The target was a bacterial CENP-V/GFA domain-containing protein.

Target sequence: MVTGRCQCGAIHYAAEGEPVYSALCHCSDCRMSAGAPMVGWALFAHDKVTIEGDPVTYQSSDNATRHFCGTCGTGLFYTNPTVFPGMIDIQSATLDDQSAFPPAVHVQYAEAAPWMAAAHDLPRFDRYPSD

Starting minibinder: QSVVEKLLELLKQGNFEALKELVRENPEAFKELLKELLNEDLSEAFLMRIFIVFIMMRGIGFEEYDELAEYFRKFYEKFREIMGDHHHYHHHQ

All structures and outcomes below were computed by structure prediction, and real binding may differ.

## Design 1: Phe16 and Arg49

Editing the starting binder, the first baseline, with p.Phe16Leu and p.Arg49Gly was predicted to weaken binding greatly. No reliable pose emerged. Phe16 had rested against target Val20, Phe84 and Met87, while Arg49 had hydrogen-bonded to the backbone of target Thr82 and Val83. Leucine offers less surface and glycine has no side chain, so either edit could have been responsible.

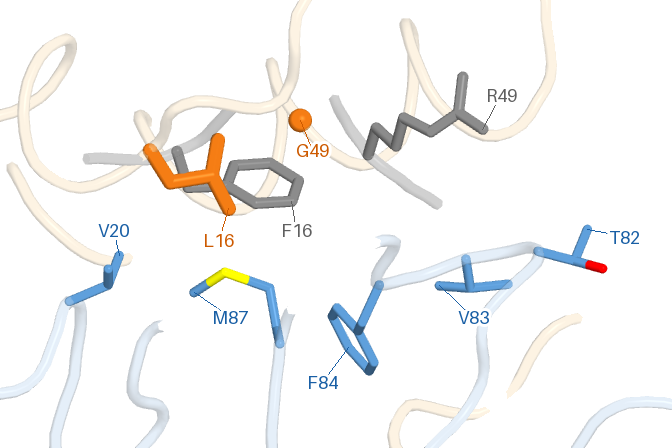
Edits p.Phe16Leu and p.Arg49Gly (old side chains gray, new orange) with target Val20, Thr82, Val83, Phe84 and Met87 (blue). The close-ups each come from a single predicted structure, whose polar contacts are dashed; the text counts only contacts that most of the models share.

## Design 2: Ile52 and Arg58

With p.Ile52Val and p.Arg58Met, the modelled interaction was essentially unchanged. Valine still touched target Tyr21 and Phe84, and methionine replaced arginine against target Val105. Nonpolar contact apparently tolerated both changes of shape.

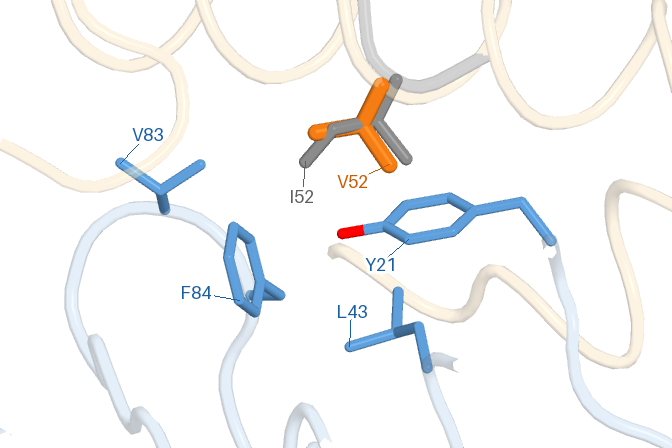
Edit p.Ile52Val with target Tyr21, Leu43, Val83 and Phe84.

## Design 3: Phe16 and Gln93

The pair p.Phe16Asp and p.Gln93Gly was far inferior by the score. The binder could not be placed reliably. Gln93 had hydrogen-bonded to target Asp29 and, through its backbone, to target Ser61 and Tyr78. Putting a charge on Phe16's hydrophobic patch was plausibly the costlier edit, although it was not tested alone.

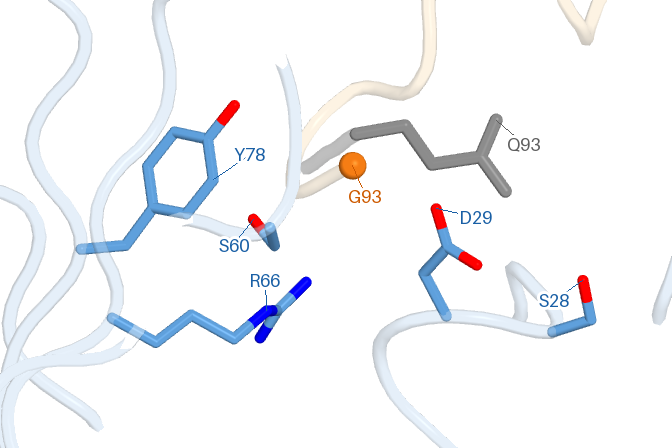
Edit p.Gln93Gly with target Asp29, Ser60, Arg66 and Tyr78.

## Design 4: Lys20 and Ala45

Predicted binding stayed level with p.Lys20Arg and p.Ala45Asp. Where lysine had only grazed the target, arginine hydrogen-bonded to its Pro19 backbone. Aspartate exchanged alanine's packing on target Thr82 for a hydrogen bond and touched target Val83. Binder His91 and His92 each lost a hydrogen bond, perhaps offsetting these gains.

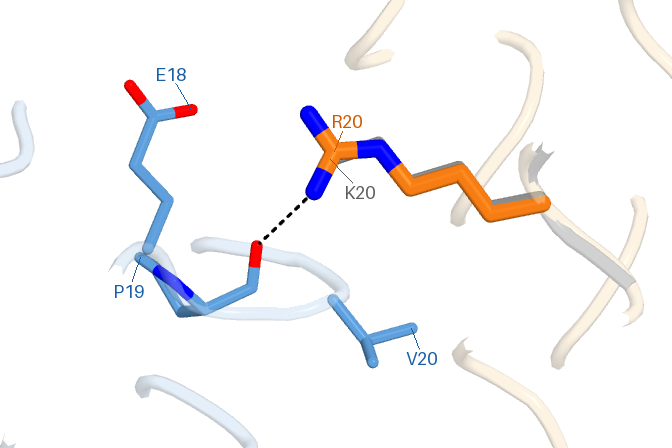
Edit p.Lys20Arg with target Glu18, Pro19 and Val20.

## Design 5: Gly14 and Ile55

The modelled interaction got weaker with p.Gly14Asp and p.Ile55Val. Residue 14 remained peripheral and valine kept isoleucine's partners, target Tyr21 and Val107, but the pose shifted. Despite new packing elsewhere, binder Phe16 left target Phe84 and binder Arg49 lost both bonds to the target backbone, which may explain the decline.

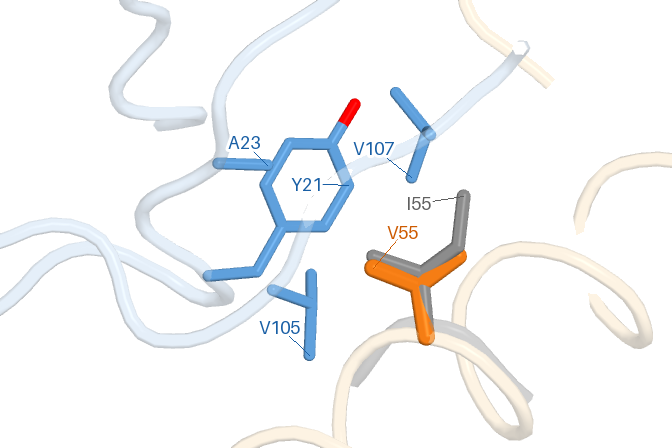
Edit p.Ile55Val with target Tyr21, Ala23, Val105 and Val107.

## Design 6: Arg49 and His92

Combining p.Arg49Leu and p.His92Asp made the modelled interaction much weaker. No dependable pose remained. Leucine could not supply arginine's hydrogen bonds. His92 had nestled among target Cys25, Cys30, Trp41 and Tyr78 and bonded to target Asp89, which might repel an aspartate. The two effects could not be separated.

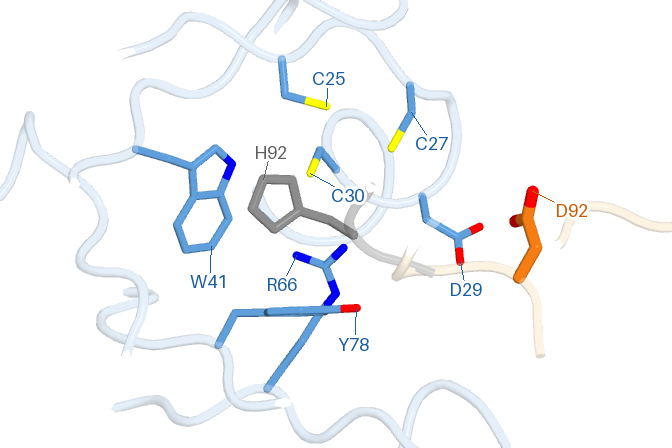
Edit p.His92Asp, laid onto the baseline pose, with target Cys25, Cys30, Trp41 and Tyr78.

## Design 7: Ala45 and Arg58

Together, p.Ala45Val and p.Arg58Gln were predicted to strengthen binding, and both entered the baseline. The residues kept their respective partners, target Thr82 and Val105, while binder Lys20 gained packing on target Val20 and binder His91 lost a backbone bond. Valine's larger nonpolar surface or the removal of charge beside Val105 may have helped, but the contacts did not settle this.

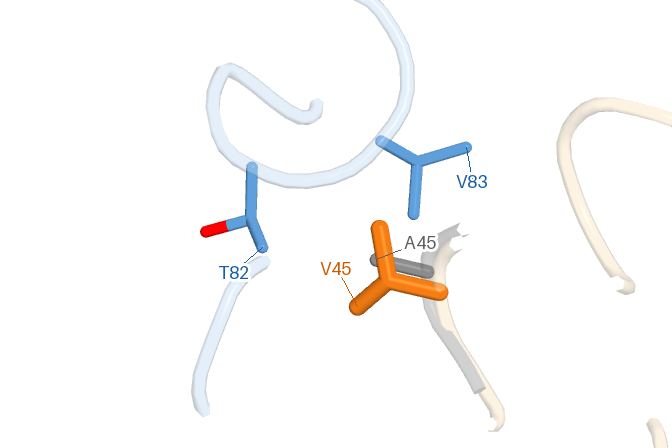
Edit p.Ala45Val with target Thr82 and Val83.

## Design 8: Phe16 and Lys20

A design carrying p.Phe16Tyr and p.Lys20Arg was inferior to the new baseline by the score. Tyrosine retained phenylalanine's packing and added a hydrogen bond to the target Val83 backbone. Arginine, however, lost lysine's bond to target Pro19 and its close fit against target Val20. Either that loss or a hydroxyl in the hydrophobic patch could have outweighed the new bond.

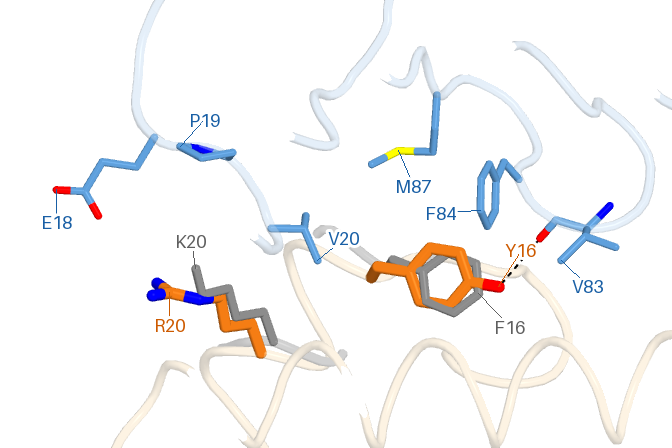
Edits p.Phe16Tyr and p.Lys20Arg with target Pro19, Val20, Val83, Phe84 and Met87.

## Design 9: Gly14 and Ile55

Edits p.Gly14Ala and p.Ile55Asn weakened predicted binding. Alanine gained packing on target Pro85, but asparagine kept only target Tyr21, losing Val107. Together with design 5, this suggested that the site preferred isoleucine's nonpolar bulk, that the binder loop needed its flexible glycine, or both.

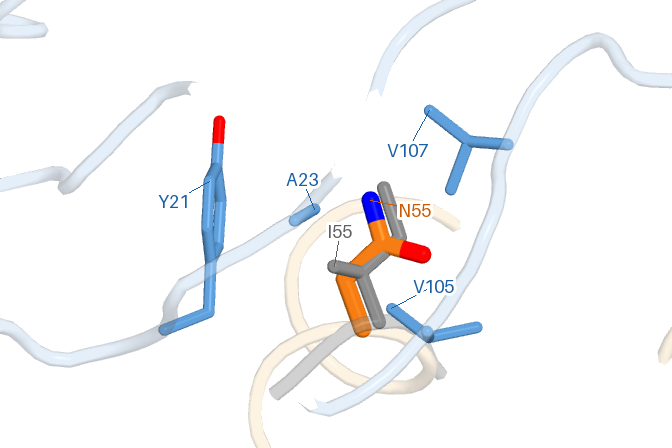
Edit p.Ile55Asn with target Tyr21, Ala23, Val105 and Val107.

## Design 10: Val3 and Asp85

Introducing p.Val3Leu and p.Asp85Arg left the score about the same. Neither position, in the binder's first helix and a late loop respectively, consistently touched the target before or after. Binder His90, His91 and His92 each lost a contact without evident cost.

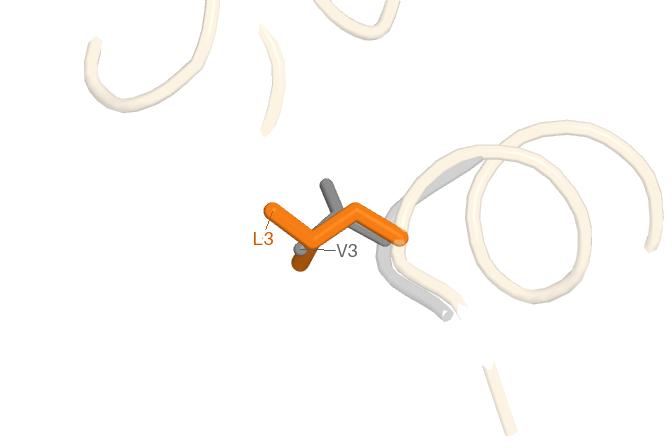
Edit p.Val3Leu, with no target residue near enough to draw.

## Design 11: Lys20 and Met48

The modelled interaction held steady with p.Lys20Arg and p.Met48Leu. Arginine traded lysine's bond to target Pro19 for a salt bridge with target Glu18 and stayed against target Val20. Leucine covered target Val83 as methionine had. Arginine's tolerance here and in design 4 cast some suspicion on the tyrosine in design 8.

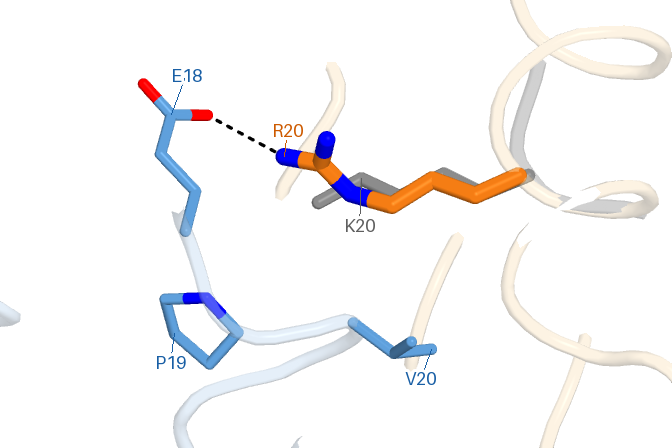
Edit p.Lys20Arg with target Glu18, Pro19 and Val20.

## Design 12: Tyr89 and Gln93

Edits p.Tyr89Phe and p.Gln93Glu made little difference to predicted binding. Phenylalanine settled against target Gln108, which tyrosine had only brushed, while glutamate lost the backbone bonds to target Ser61 and Tyr78. The binder's tail histidines rearranged their contacts, suggesting that this segment had several comparable arrangements.

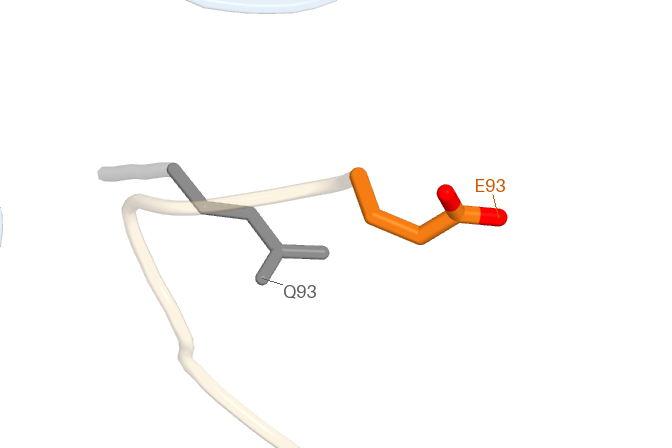
Edit p.Gln93Glu, with the old binder laid onto the new pose and no target residue near enough to draw.

## Design 13: Glu17 and Met83

With p.Glu17Val and p.Met83Arg the modelled interaction got stronger, and both edits were carried forward. Glu17 had touched target Ala45 and formed a salt bridge with target Lys48, but lay close to the like-charged target Asp47. Valine instead packed against target Met87, so relief of repulsion may have helped. Binder residue 83 had no lasting target contact in either form, though an indirect contribution remained possible.

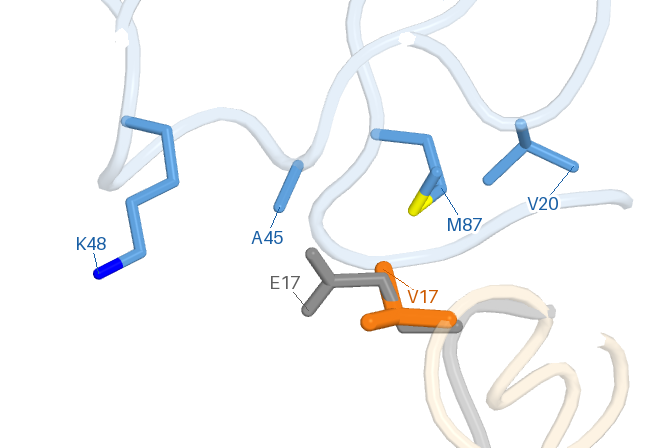
Edit p.Glu17Val with target Val20, Ala45, Lys48 and Met87.

## Design 14: His90 and Gln93

The design with p.His90Leu and p.Gln93Arg roughly matched the baseline by the score. Leucine gave up histidine's hydrogen bond to target Glu111 and only skimmed target Gln108. Arginine kept the backbone bond to target Tyr78 but not to Ser61. Neither lost bond appeared essential.

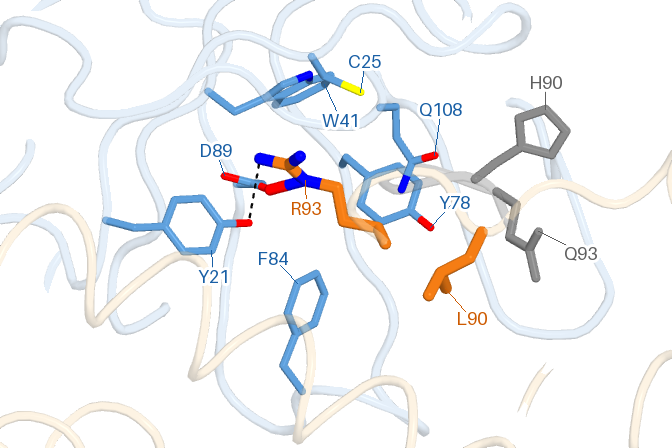
Edits p.Gln93Arg and p.His90Leu, with the old binder laid onto the new pose, and target Tyr21, Tyr78 and Gln108.

## Design 15: Arg49 and His92

Predicted binding weakened sharply with p.Arg49Met and p.His92Arg. The model found no credible pose. Methionine lacked arginine's donors for the target Thr82 and Val83 backbone, and arginine may have fitted poorly where histidine's ring had met target Cys30, Trp41 and Tyr78. As in design 6, either edit could have sufficed.

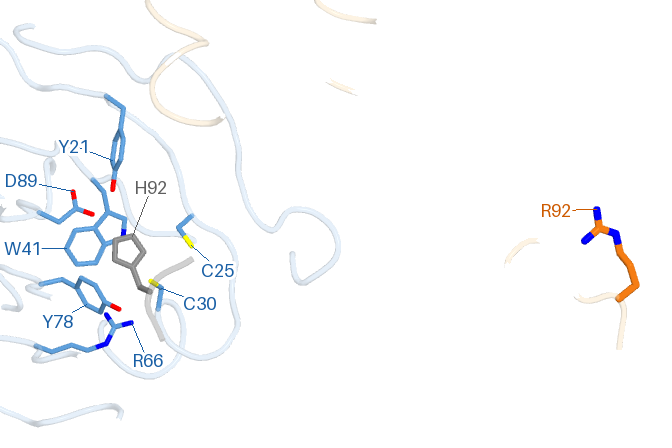
Edit p.His92Arg, laid onto the baseline pose, with target Cys30, Trp41, Tyr78 and Asp89.

## Design 16: Met56 and His91

After p.Met56Ser and p.His91Met, the modelled interaction was comparable to the baseline. Even the small serine still touched target Val20. Residue 91 swapped a hydrogen bond to target Tyr21 for packing and formed a backbone bond to target Tyr78. Elsewhere, binder Gln93 gained a bond and binder Val17 lost target Met87, so the changes may have balanced.

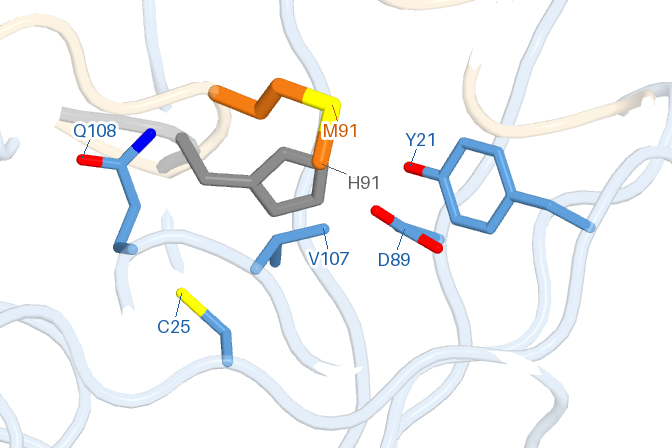
Edit p.His91Met with target Tyr21, Cys25, Asp89 and Val107.

## Design 17: Tyr65 and Phe75

The pair p.Tyr65Arg and p.Phe75Ile was superior by the score, and both edits were kept. Neither position, in the binder's fifth helix, held a target contact before or after. However, binder Phe51, His90 and His91 gained packing on target Val107, Gln108 and Phe84, respectively. A subtle adjustment of the binder's fold could have been responsible, but the contacts did not reveal the cause.

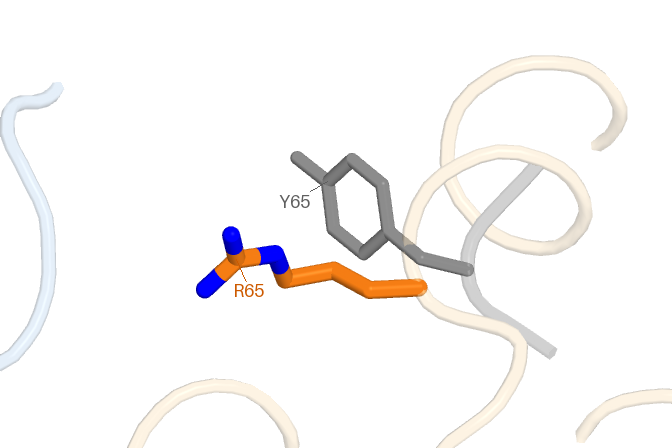
Edit p.Tyr65Arg, with no target residue near enough to draw.

## The final design

Design 17 was the best overall and far superior to the start by the score, with a confidently predicted interface. It carried p.Glu17Val, p.Ala45Val, p.Arg58Gln, p.Tyr65Arg, p.Phe75Ile and p.Met83Arg.

Final sequence: QSVVEKLLELLKQGNFVALKELVRENPEAFKELLKELLNEDLSEVFLMRIFIVFIMMQGIGFEERDELAEYFRKIYEKFREIRGDHHHYHHHQ

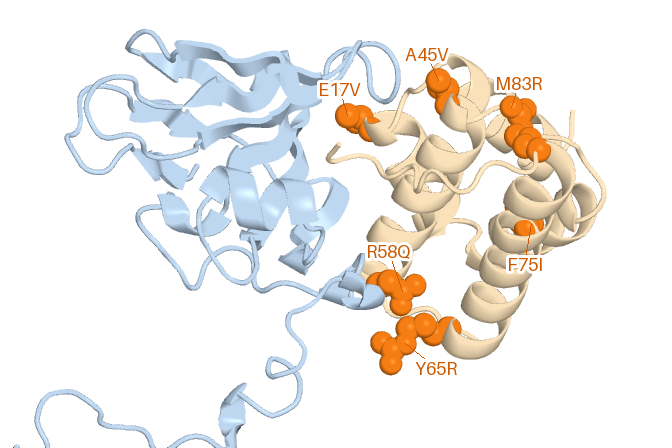
The final complex, with the target pale blue, the binder pale orange and side chains that differ from the start as orange spheres.

## What the predictions favored

The predictions favored nonpolar cover for the target's hydrophobic surface: binder Phe16 against target Val20, Phe84 and Met87, and binder Phe51, Ile52 and Ile55 across target Tyr21, Phe84 and Val107. They also favored binder Arg49 donating hydrogen bonds to the target Thr82 and Val83 backbone, and the ring of binder His92 sitting among target Cys25, Cys30, Trp41 and Tyr78 while bonding to target Asp89.

Around this core, the favored binder had valines at 17 and 45 and a neutral glutamine at 58. Binder positions 20, 48, 52, 56, 90, 91 and 93 each accepted an alternative.

The changes to avoid were replacing binder Phe16, Arg49 or His92, shrinking Ile55 or making it polar, and adding a side chain at Gly14. Acidic residues near target Asp47 also looked unfavorable. Because edits always came in pairs, these preferences remained inferences, least secure for His92, which changed only alongside Arg49, and for Gly14 and Ile55, which changed only together.